# Shaping a nanobody against a glutaredoxin domain

A lysine on one helix of the target, a glutaredoxin domain-containing protein, offers a binder two kinds of chemistry: a hydrocarbon stem to lean against and a positive tip to pair with. Around it lie nonpolar helix residues, two arginines, and a loop bearing a tyrosine and an aspartate.

Target sequence: MVEIIMFTGDTCGKCKGAKFNLGNLPPEAKEKLNLIERNVDQDPMAKRILTEKMGLNTLPTFVIDGNYDKPLIGFEENMGKIMEVLGL

Starting nanobody: QVQLVESGGGLVQAGGSLRLSCAASRSDVRIYIMGWYRQAPGKQRELVADISEDGDTNYADSVKGRFTIARDNAKNTAYLQMNSLKPEDTAVYYCNAFLSYRGRYELWGQGTQVTVSS

Predicted complex (target, then binder):
């Protein structure tokens, strides 16, 4: 299992695209994925973590296996890395 | 290796008070933010309150004026004082922390049931 935290927002079109692509992964990759969404417009703590502690304002932003020191900023920019950790 | 230990839940009559506690299991951690989420049956988990290491706080609109969050940095412990409790406050309350201990990560407590009877 690979835990992927995805920071999202209510009006984030790229977040919707990322969720769609992750939802259409091959079954063997989906079995490895534990996707946890943190919507910064609905969760003020998540917003403070992203903006105040990580210094980021880009959505979506991904944190793999709880490693907040190495966020992946943007889905399209990191699709290859995300697929790689899922064994693709 | 770091755990959040929760206590203080239970059953209380409407109008009553409860105090929740959440302590980190280690003293050699830096806790940036501590807080509580709650989840009632059939509802999404929602942030109740949080407090940063410098004392800055947030509260859900539904609890403002009734709940107070505080932290004791020497004990790595947060407290949620819940006054004027309503049946609508019934939920499992989860302590949460964003911290540094050999890297930055987020921890969740096991959850504490709070039940407010009418």
């Amino acid at each position: 299992m690979v835990e992927i935290i995805m920071f999202t927002g209510d009006t984030c079109g790229k977040c919707k695209g990322a969720k769609f692509n992750l939802g259409n992964l091959p079954p063997e990759a989906k079995e490895k994925l534990n996707l946890i969404e943190r919507n910064v417009d609905q969760d003020p703590m998540a917003k403070r973590i992203l903006t105040e502690k990580m210094g980021l304002n880009t959505l979506p932003t991904f944190v793999i296996d709880g490693n907040y020191d190495k966020p992946l900023i943007g889905f399209e920019e990191n699709m290859g890395k995300i697929m790689e950790v899922l064994g693709l | 290796q770091v755990q959040l230990v929760e206590s203080g839940g239970g059953l209380v009559q409407a109008g009553g008070s409860l105090r929740l506690s959440c302590a980190a299991s280690r003293s050699d951690v830096r806790i940036y933010i501590m807080g509580w989420y709650r989840q009632a049956p059939g509802k999404q988990r929602e942030l109740v309150a949080d407090i940063s290491e410098d004392g800055d706080t947030n509260y859900a609109d539904s609890v403002k004026g009734r709940f107070t969050i505080a932290r004791d940095n020497a004990k790595n412990t947060a407290y949620l004082q819940m006054n004027s409790l309503k049946p609508e406050d019934t939920a499992v309350y989860y302590c949460n922390a964003f911290l540094s201990y050999r890297g930055r990560y987020e921890l969740w407590g096991q959850g504490t049931q709070v039940t407010v009877s009418s």

All structures and binding outcomes here are computed predictions, untested by experiment. Residues are numbered sequentially along each chain, not by an antibody scheme. Mutations always belong to the nanobody, and each variant was compared with the working design, the best so far.

## G103Q, R104K and E106W

In CDR3, Gly103 grazed the target's Asp69. Arg104 formed a salt bridge with that aspartate and hydrogen bonds to the backbone of target Lys53 and Tyr68, while Glu106 paired with target Arg38 and hydrogen-bonded to Tyr68. The variant ranked far worse, with no reliable pose. Lysine has fewer hydrogen-bond donors than arginine and tryptophan lacks glutamate's charge, so either change could have contributed.

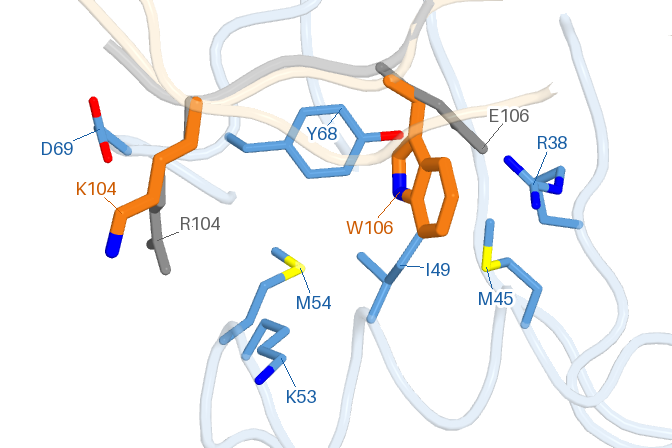
E106W and R104K on the earlier design's pose near target Arg38, Tyr68 and Asp69, with old side chains gray, new ones orange and target residues blue. Only one of the repeated predictions is pictured each time, with dashes for its possible hydrogen bonds; only those that persist from model to model count as bonds in the text.

## E53D

The nanobody's Glu53, in CDR2, scarcely reached the target's Lys53. Shortening it to aspartate ranked better and gave the new working design. Asp53 formed a salt bridge with the lysine, and neighboring Ser52 gained a hydrogen bond to it and packing against target Arg48. The shorter side chain probably placed the same charge more favorably.

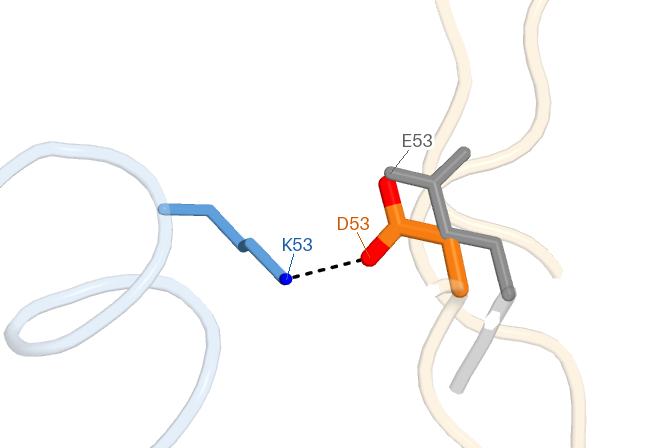
E53D beside target Lys53.

## Y32A, N96I and Y105S

Tyr32 in CDR1 rested on target Lys53. In CDR3, Asn96 brushed target Met45, and Tyr105 brushed Gly66 and Tyr68. This combination ranked far worse and could not be placed confidently. Losing the ring against the lysine is one possible cause.

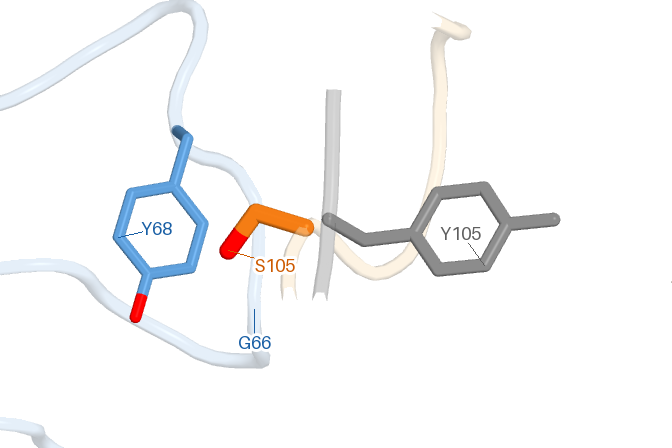
Y105S on the earlier design's pose, near target Gly66 and Tyr68.

## S52A and F98W

Ser52 touched target Arg48 and hydrogen-bonded to Lys53, while Phe98 in CDR3 sat among target Ile49, Lys53 and Tyr68. The pair ranked worse. Tryptophan additionally reached target Met54, but alanine could not keep the hydrogen bond, and nanobody Arg104 and Glu106 lost some packing. The larger ring may have crowded its neighbors, though the two effects were not separated.

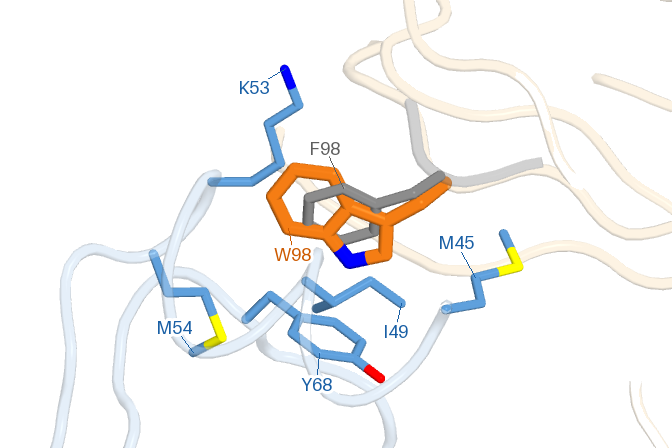
F98W among target Ile49, Lys53, Met54 and Tyr68.

## I33V, F98M and R104F

Ile33 in CDR1 lay across target Met45, Arg48 and Lys53; Phe98 and Arg104 both engaged Lys53 and Tyr68. Replacing all three ranked far worse and left the pose uncertain. Reduced packing and the loss of arginine's polar bonds may both have mattered.

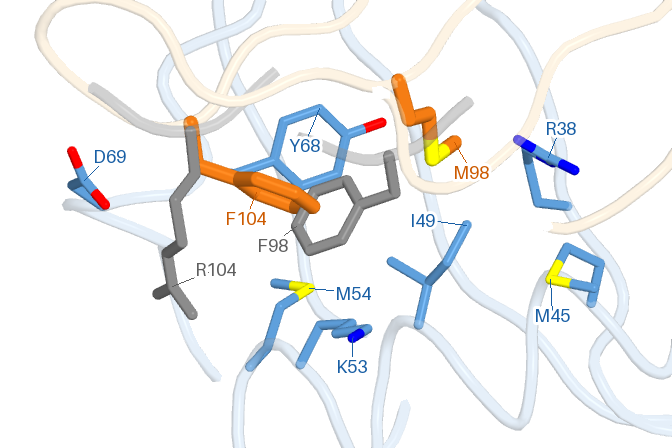
R104F and F98M near target Ile49, Lys53, Tyr68 and Asp69.

## I33E, N58K and G103R

Alongside the helix-facing Ile33, this variant changed Asn58 in CDR2, which skimmed target Pro44 and Arg48, and Gly103, at the edge of Asp69. It ranked far worse. Yet Glu33 made salt bridges with target Arg48 and Lys53, and Lys58 packed against Pro44. Burying a carboxylate beside Met45 may have cost more than those bridges repaid, and Lys58 brought positive charge near Arg48.

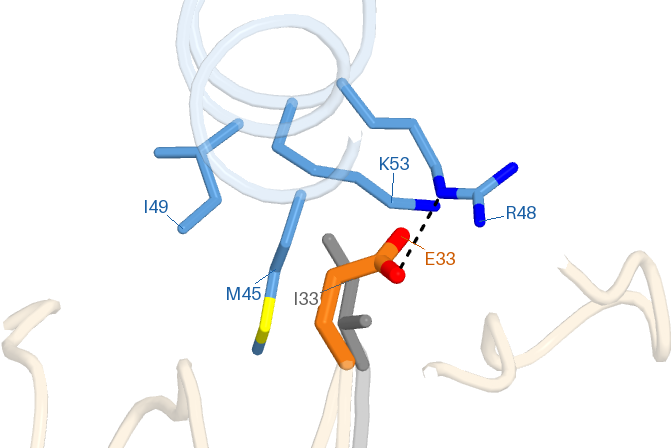
I33E among target Met45, Arg48, Ile49 and Lys53.

## I33P, F98Y and R104G

Ile33 and Phe98 covered the target helix, and Arg104 tied CDR3 to the Tyr68 loop. With these substitutions the design ranked far worse, and no dependable pose emerged. Glycine removed the arginine side chain entirely and proline may have distorted CDR1, so little can be concluded about tyrosine at 98.

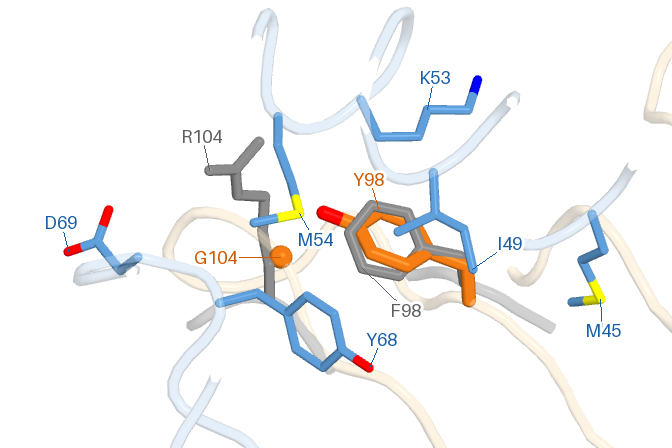
R104G and F98Y near target Ile49, Lys53, Tyr68 and Asp69.

## N96L and E106D

Asn96 lay at the margin of target Met45, and Glu106 engaged Arg38 and Tyr68. The result ranked far worse, although Leu96 packed against Met45 and Asp106 kept the glutamate's interactions. The contacts do not explain this drop.

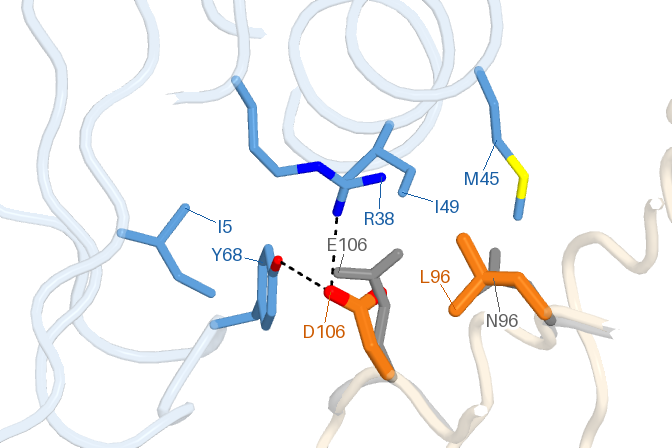
E106D and N96L near target Arg38, Met45 and Tyr68.

## I51V, R104P and E106D

Ile51 in CDR2 had no consistent target contact, whereas Arg104 and Glu106 paired with target Asp69 and Arg38. The variant ranked far worse, without a credible pose. Proline lacks both arginine's charge and a backbone NH, making it a plausible contributor.

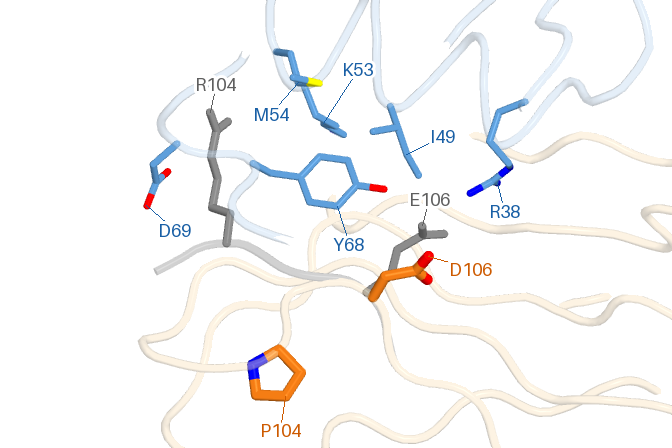
R104P and E106D on the earlier design's pose, near target Arg38, Tyr68 and Asp69.

## D56N, S100T and R104M

Asp56 in CDR2 lightly touched target Arg48, Ser100 in CDR3 had no stable partner, and Arg104 held the Tyr68 loop. Together the changes ranked far worse and gave no trustworthy placement. They neutralized charges facing target Arg48 and Asp69, which may have weakened the predicted attraction.

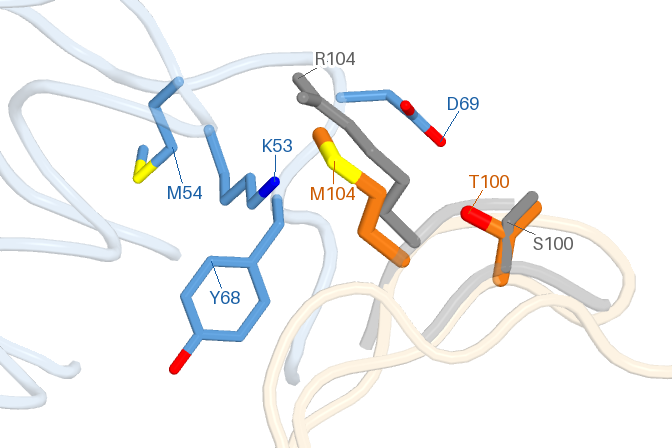
R104M and S100T near target Lys53, Tyr68 and Asp69.

## Y32W, I33V and F98M

Tyr32, Ile33 and Phe98 all packed against target Lys53. This set ranked far worse, and its binding mode was unresolved. Reshaping so much of the lysine's surroundings may have spoiled the fit.

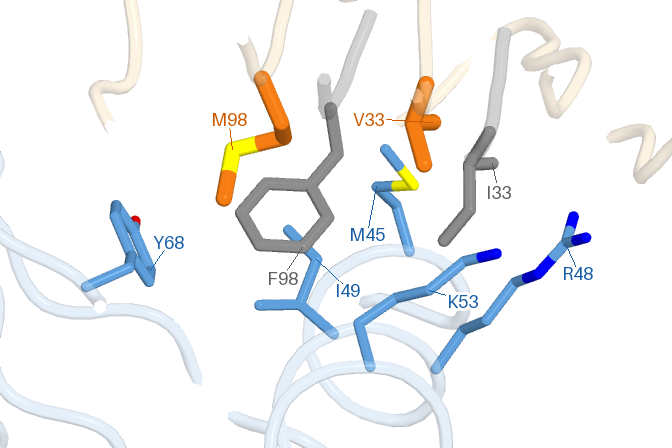
F98M and I33V near target Met45, Ile49, Lys53 and Tyr68.

## F98M

Here the ring between target Ile49, Lys53 and Tyr68 was replaced on its own. Methionine ranked far worse. It touched the same residues, suggesting that a flexible chain filled the space less well than a flat, rigid ring.

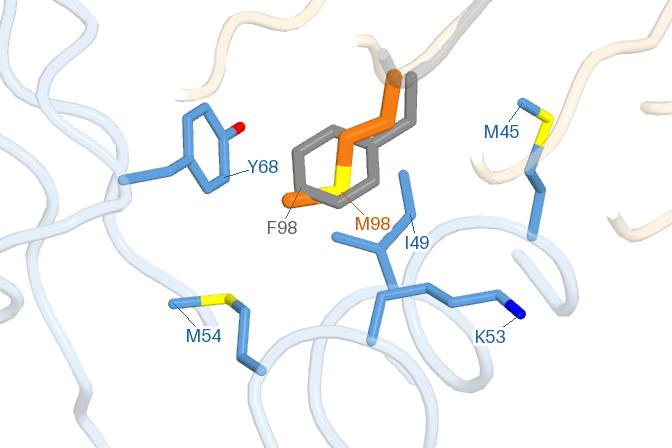
F98M among target Ile49, Lys53 and Tyr68.

## I33L and N58E

Ile33 contacted target Met45, Arg48 and Lys53, and Asn58 only just reached Pro44 and Arg48. This pair ranked better and was carried forward. Leu33 extended its packing to target Ile49, Glu58 settled against Pro44, and nanobody Asp56 gained a salt bridge with Arg48. A better nonpolar fit and extra negative charge near the arginine could each have helped.

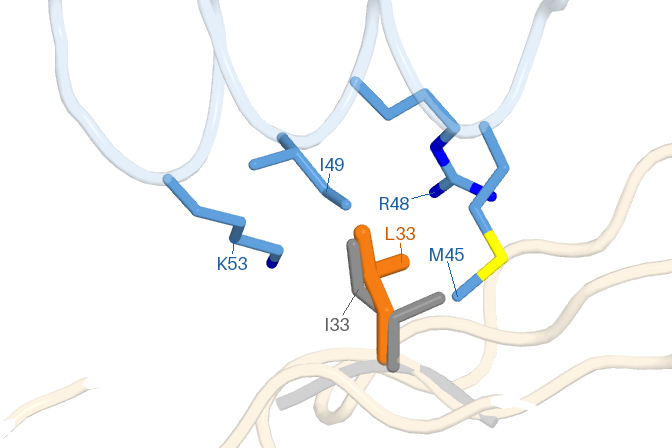
I33L against target Met45, Arg48, Ile49 and Lys53.

## S52V and S100T

Ser52 hydrogen-bonded to target Lys53, while Ser100 had no lasting contact. The variant ranked far worse and yielded no convincing pose. Valine cannot make that side-chain bond and adds bulk, although threonine may also have disturbed CDR3.

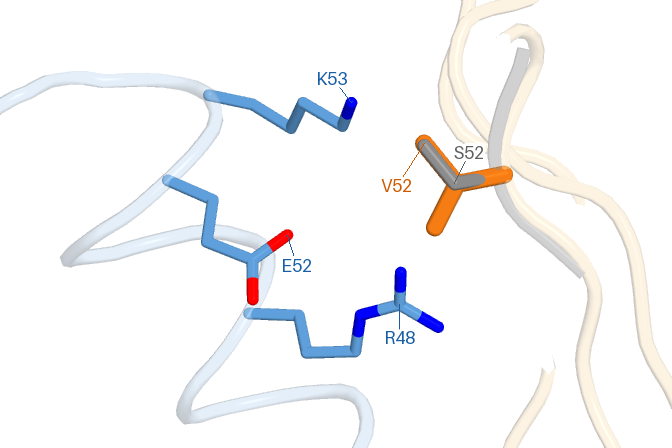
S52V on the earlier design's pose, near target Arg48, Glu52 and Lys53.

## R104M

Arg104, with its salt bridge to target Asp69 and bonds to the Lys53 and Tyr68 backbone, was now changed alone. The substitution ranked far worse. Met104 packed against Tyr68 and Asp69 and kept a backbone hydrogen bond to the latter, but the other polar links disappeared. Arginine's charged, hydrogen-bonding tip therefore seems to matter more than its length.

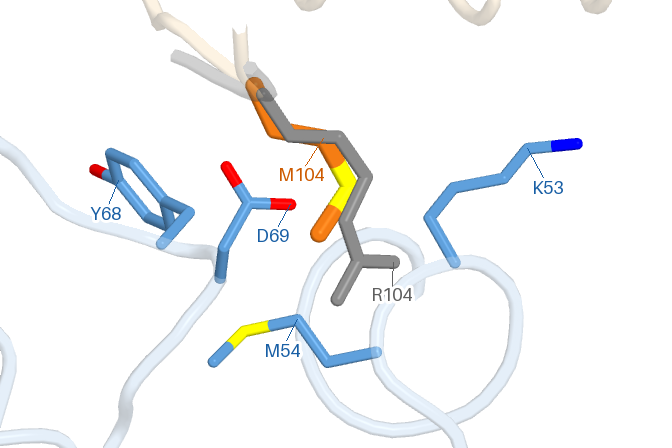
R104M near target Lys53, Tyr68 and Asp69.

## Y101T and R104M

Tyr101 in CDR3 made no regular contact with the target, unlike Arg104 beside Asp69. This variant ranked far worse, with an undetermined pose. R104M had been costly alone and may account for the result.

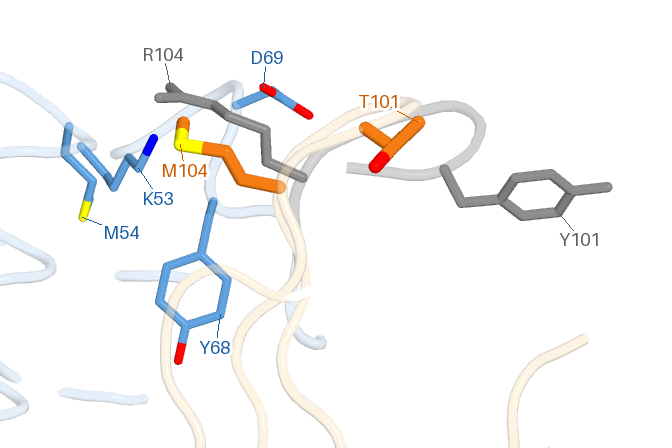
R104M and Y101T near target Lys53, Tyr68 and Asp69.

## Y32F, D50G and Y105R

Tyr32 leaned on target Lys53, Asp50 in CDR2 touched Met45 and paired with Arg48, and Tyr105 grazed Gly66 and Tyr68. The combination ranked better and became the working design. Phe32 preserved the packing and Arg105 remained peripheral. Gly50 gave up its salt bridge, but Glu58 now paired with Arg48 and packed against Met45. Removing Asp50 may have made room for the glutamate, though no mutation was tested alone.

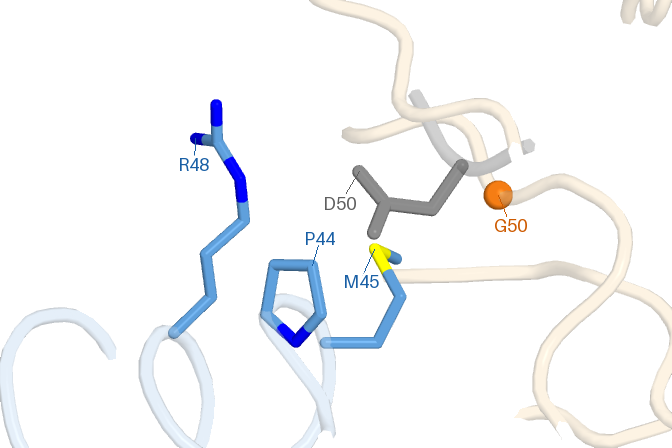
D50G near target Pro44, Met45 and Arg48.

## F98L

Phe98 still lay between target Ile49, Lys53 and Tyr68. Leucine in its place ranked far worse. Like methionine, it kept the same neighbors, again suggesting that ring shape mattered beyond nonpolar character.

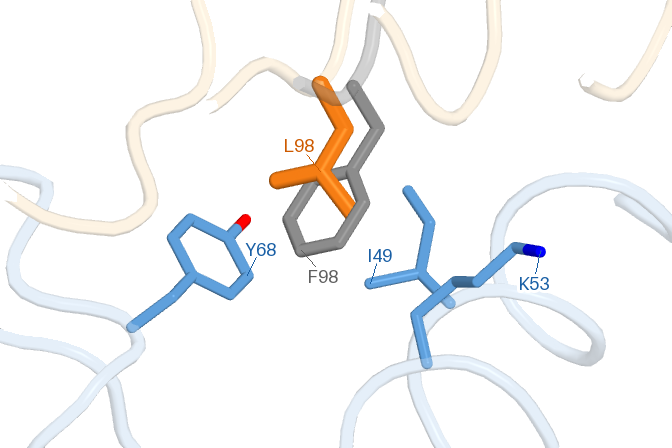
F98L among target Ile49, Lys53 and Tyr68.

## What the target asks of a binder

The best design carried Y32F, I33L, D50G, E53D, N58E and Y105R. It ranked far better than the starting nanobody, with a confidently predicted interface.

Final sequence: QVQLVESGGGLVQAGGSLRLSCAASRSDVRIFLMGWYRQAPGKQRELVAGISDDGDTEYADSVKGRFTIARDNAKNTAYLQMNSLKPEDTAVYYCNAFLSYRGRRELWGQGTQVTVSS

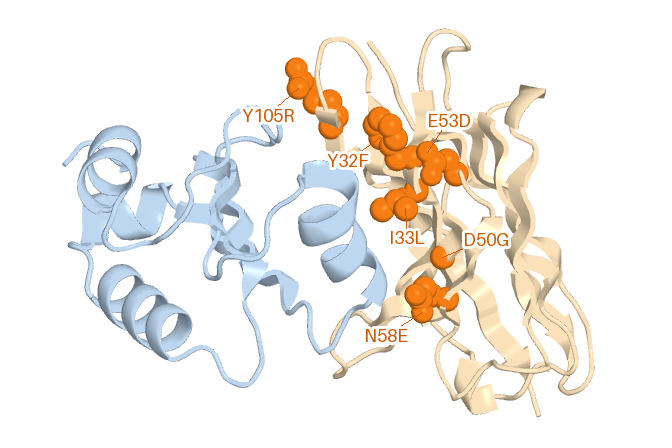
The final complex, with the target pale blue, the nanobody pale orange and side chains that differ from the start as orange spheres.

The predictions favor nonpolar cover over the target helix: Phe98 against Ile49, Lys53 and Tyr68, Leu33 across Met45 and Ile49, and a ring at 32 on Lys53. Framework Tyr37, hydrogen-bonded to target Arg38 and Asp43, and Leu47, against Pro44 and Met45, were never varied.

Around this patch they favor complementary charges: nanobody Asp53 for target Lys53, Asp56 and Glu58 for Arg48, and Glu106 for Arg38. At 104 they favor arginine, which pairs with Asp69 while also bonding to the target backbone.

The clearest changes to avoid are methionine or leucine at 98 and methionine at 104. Glutamate at 33 and replacements of Ser52 or Glu106 also fared poorly, but only alongside other mutations. More contacts did not guarantee a better rank, and the models appeared to reward the shape and placement of each side chain.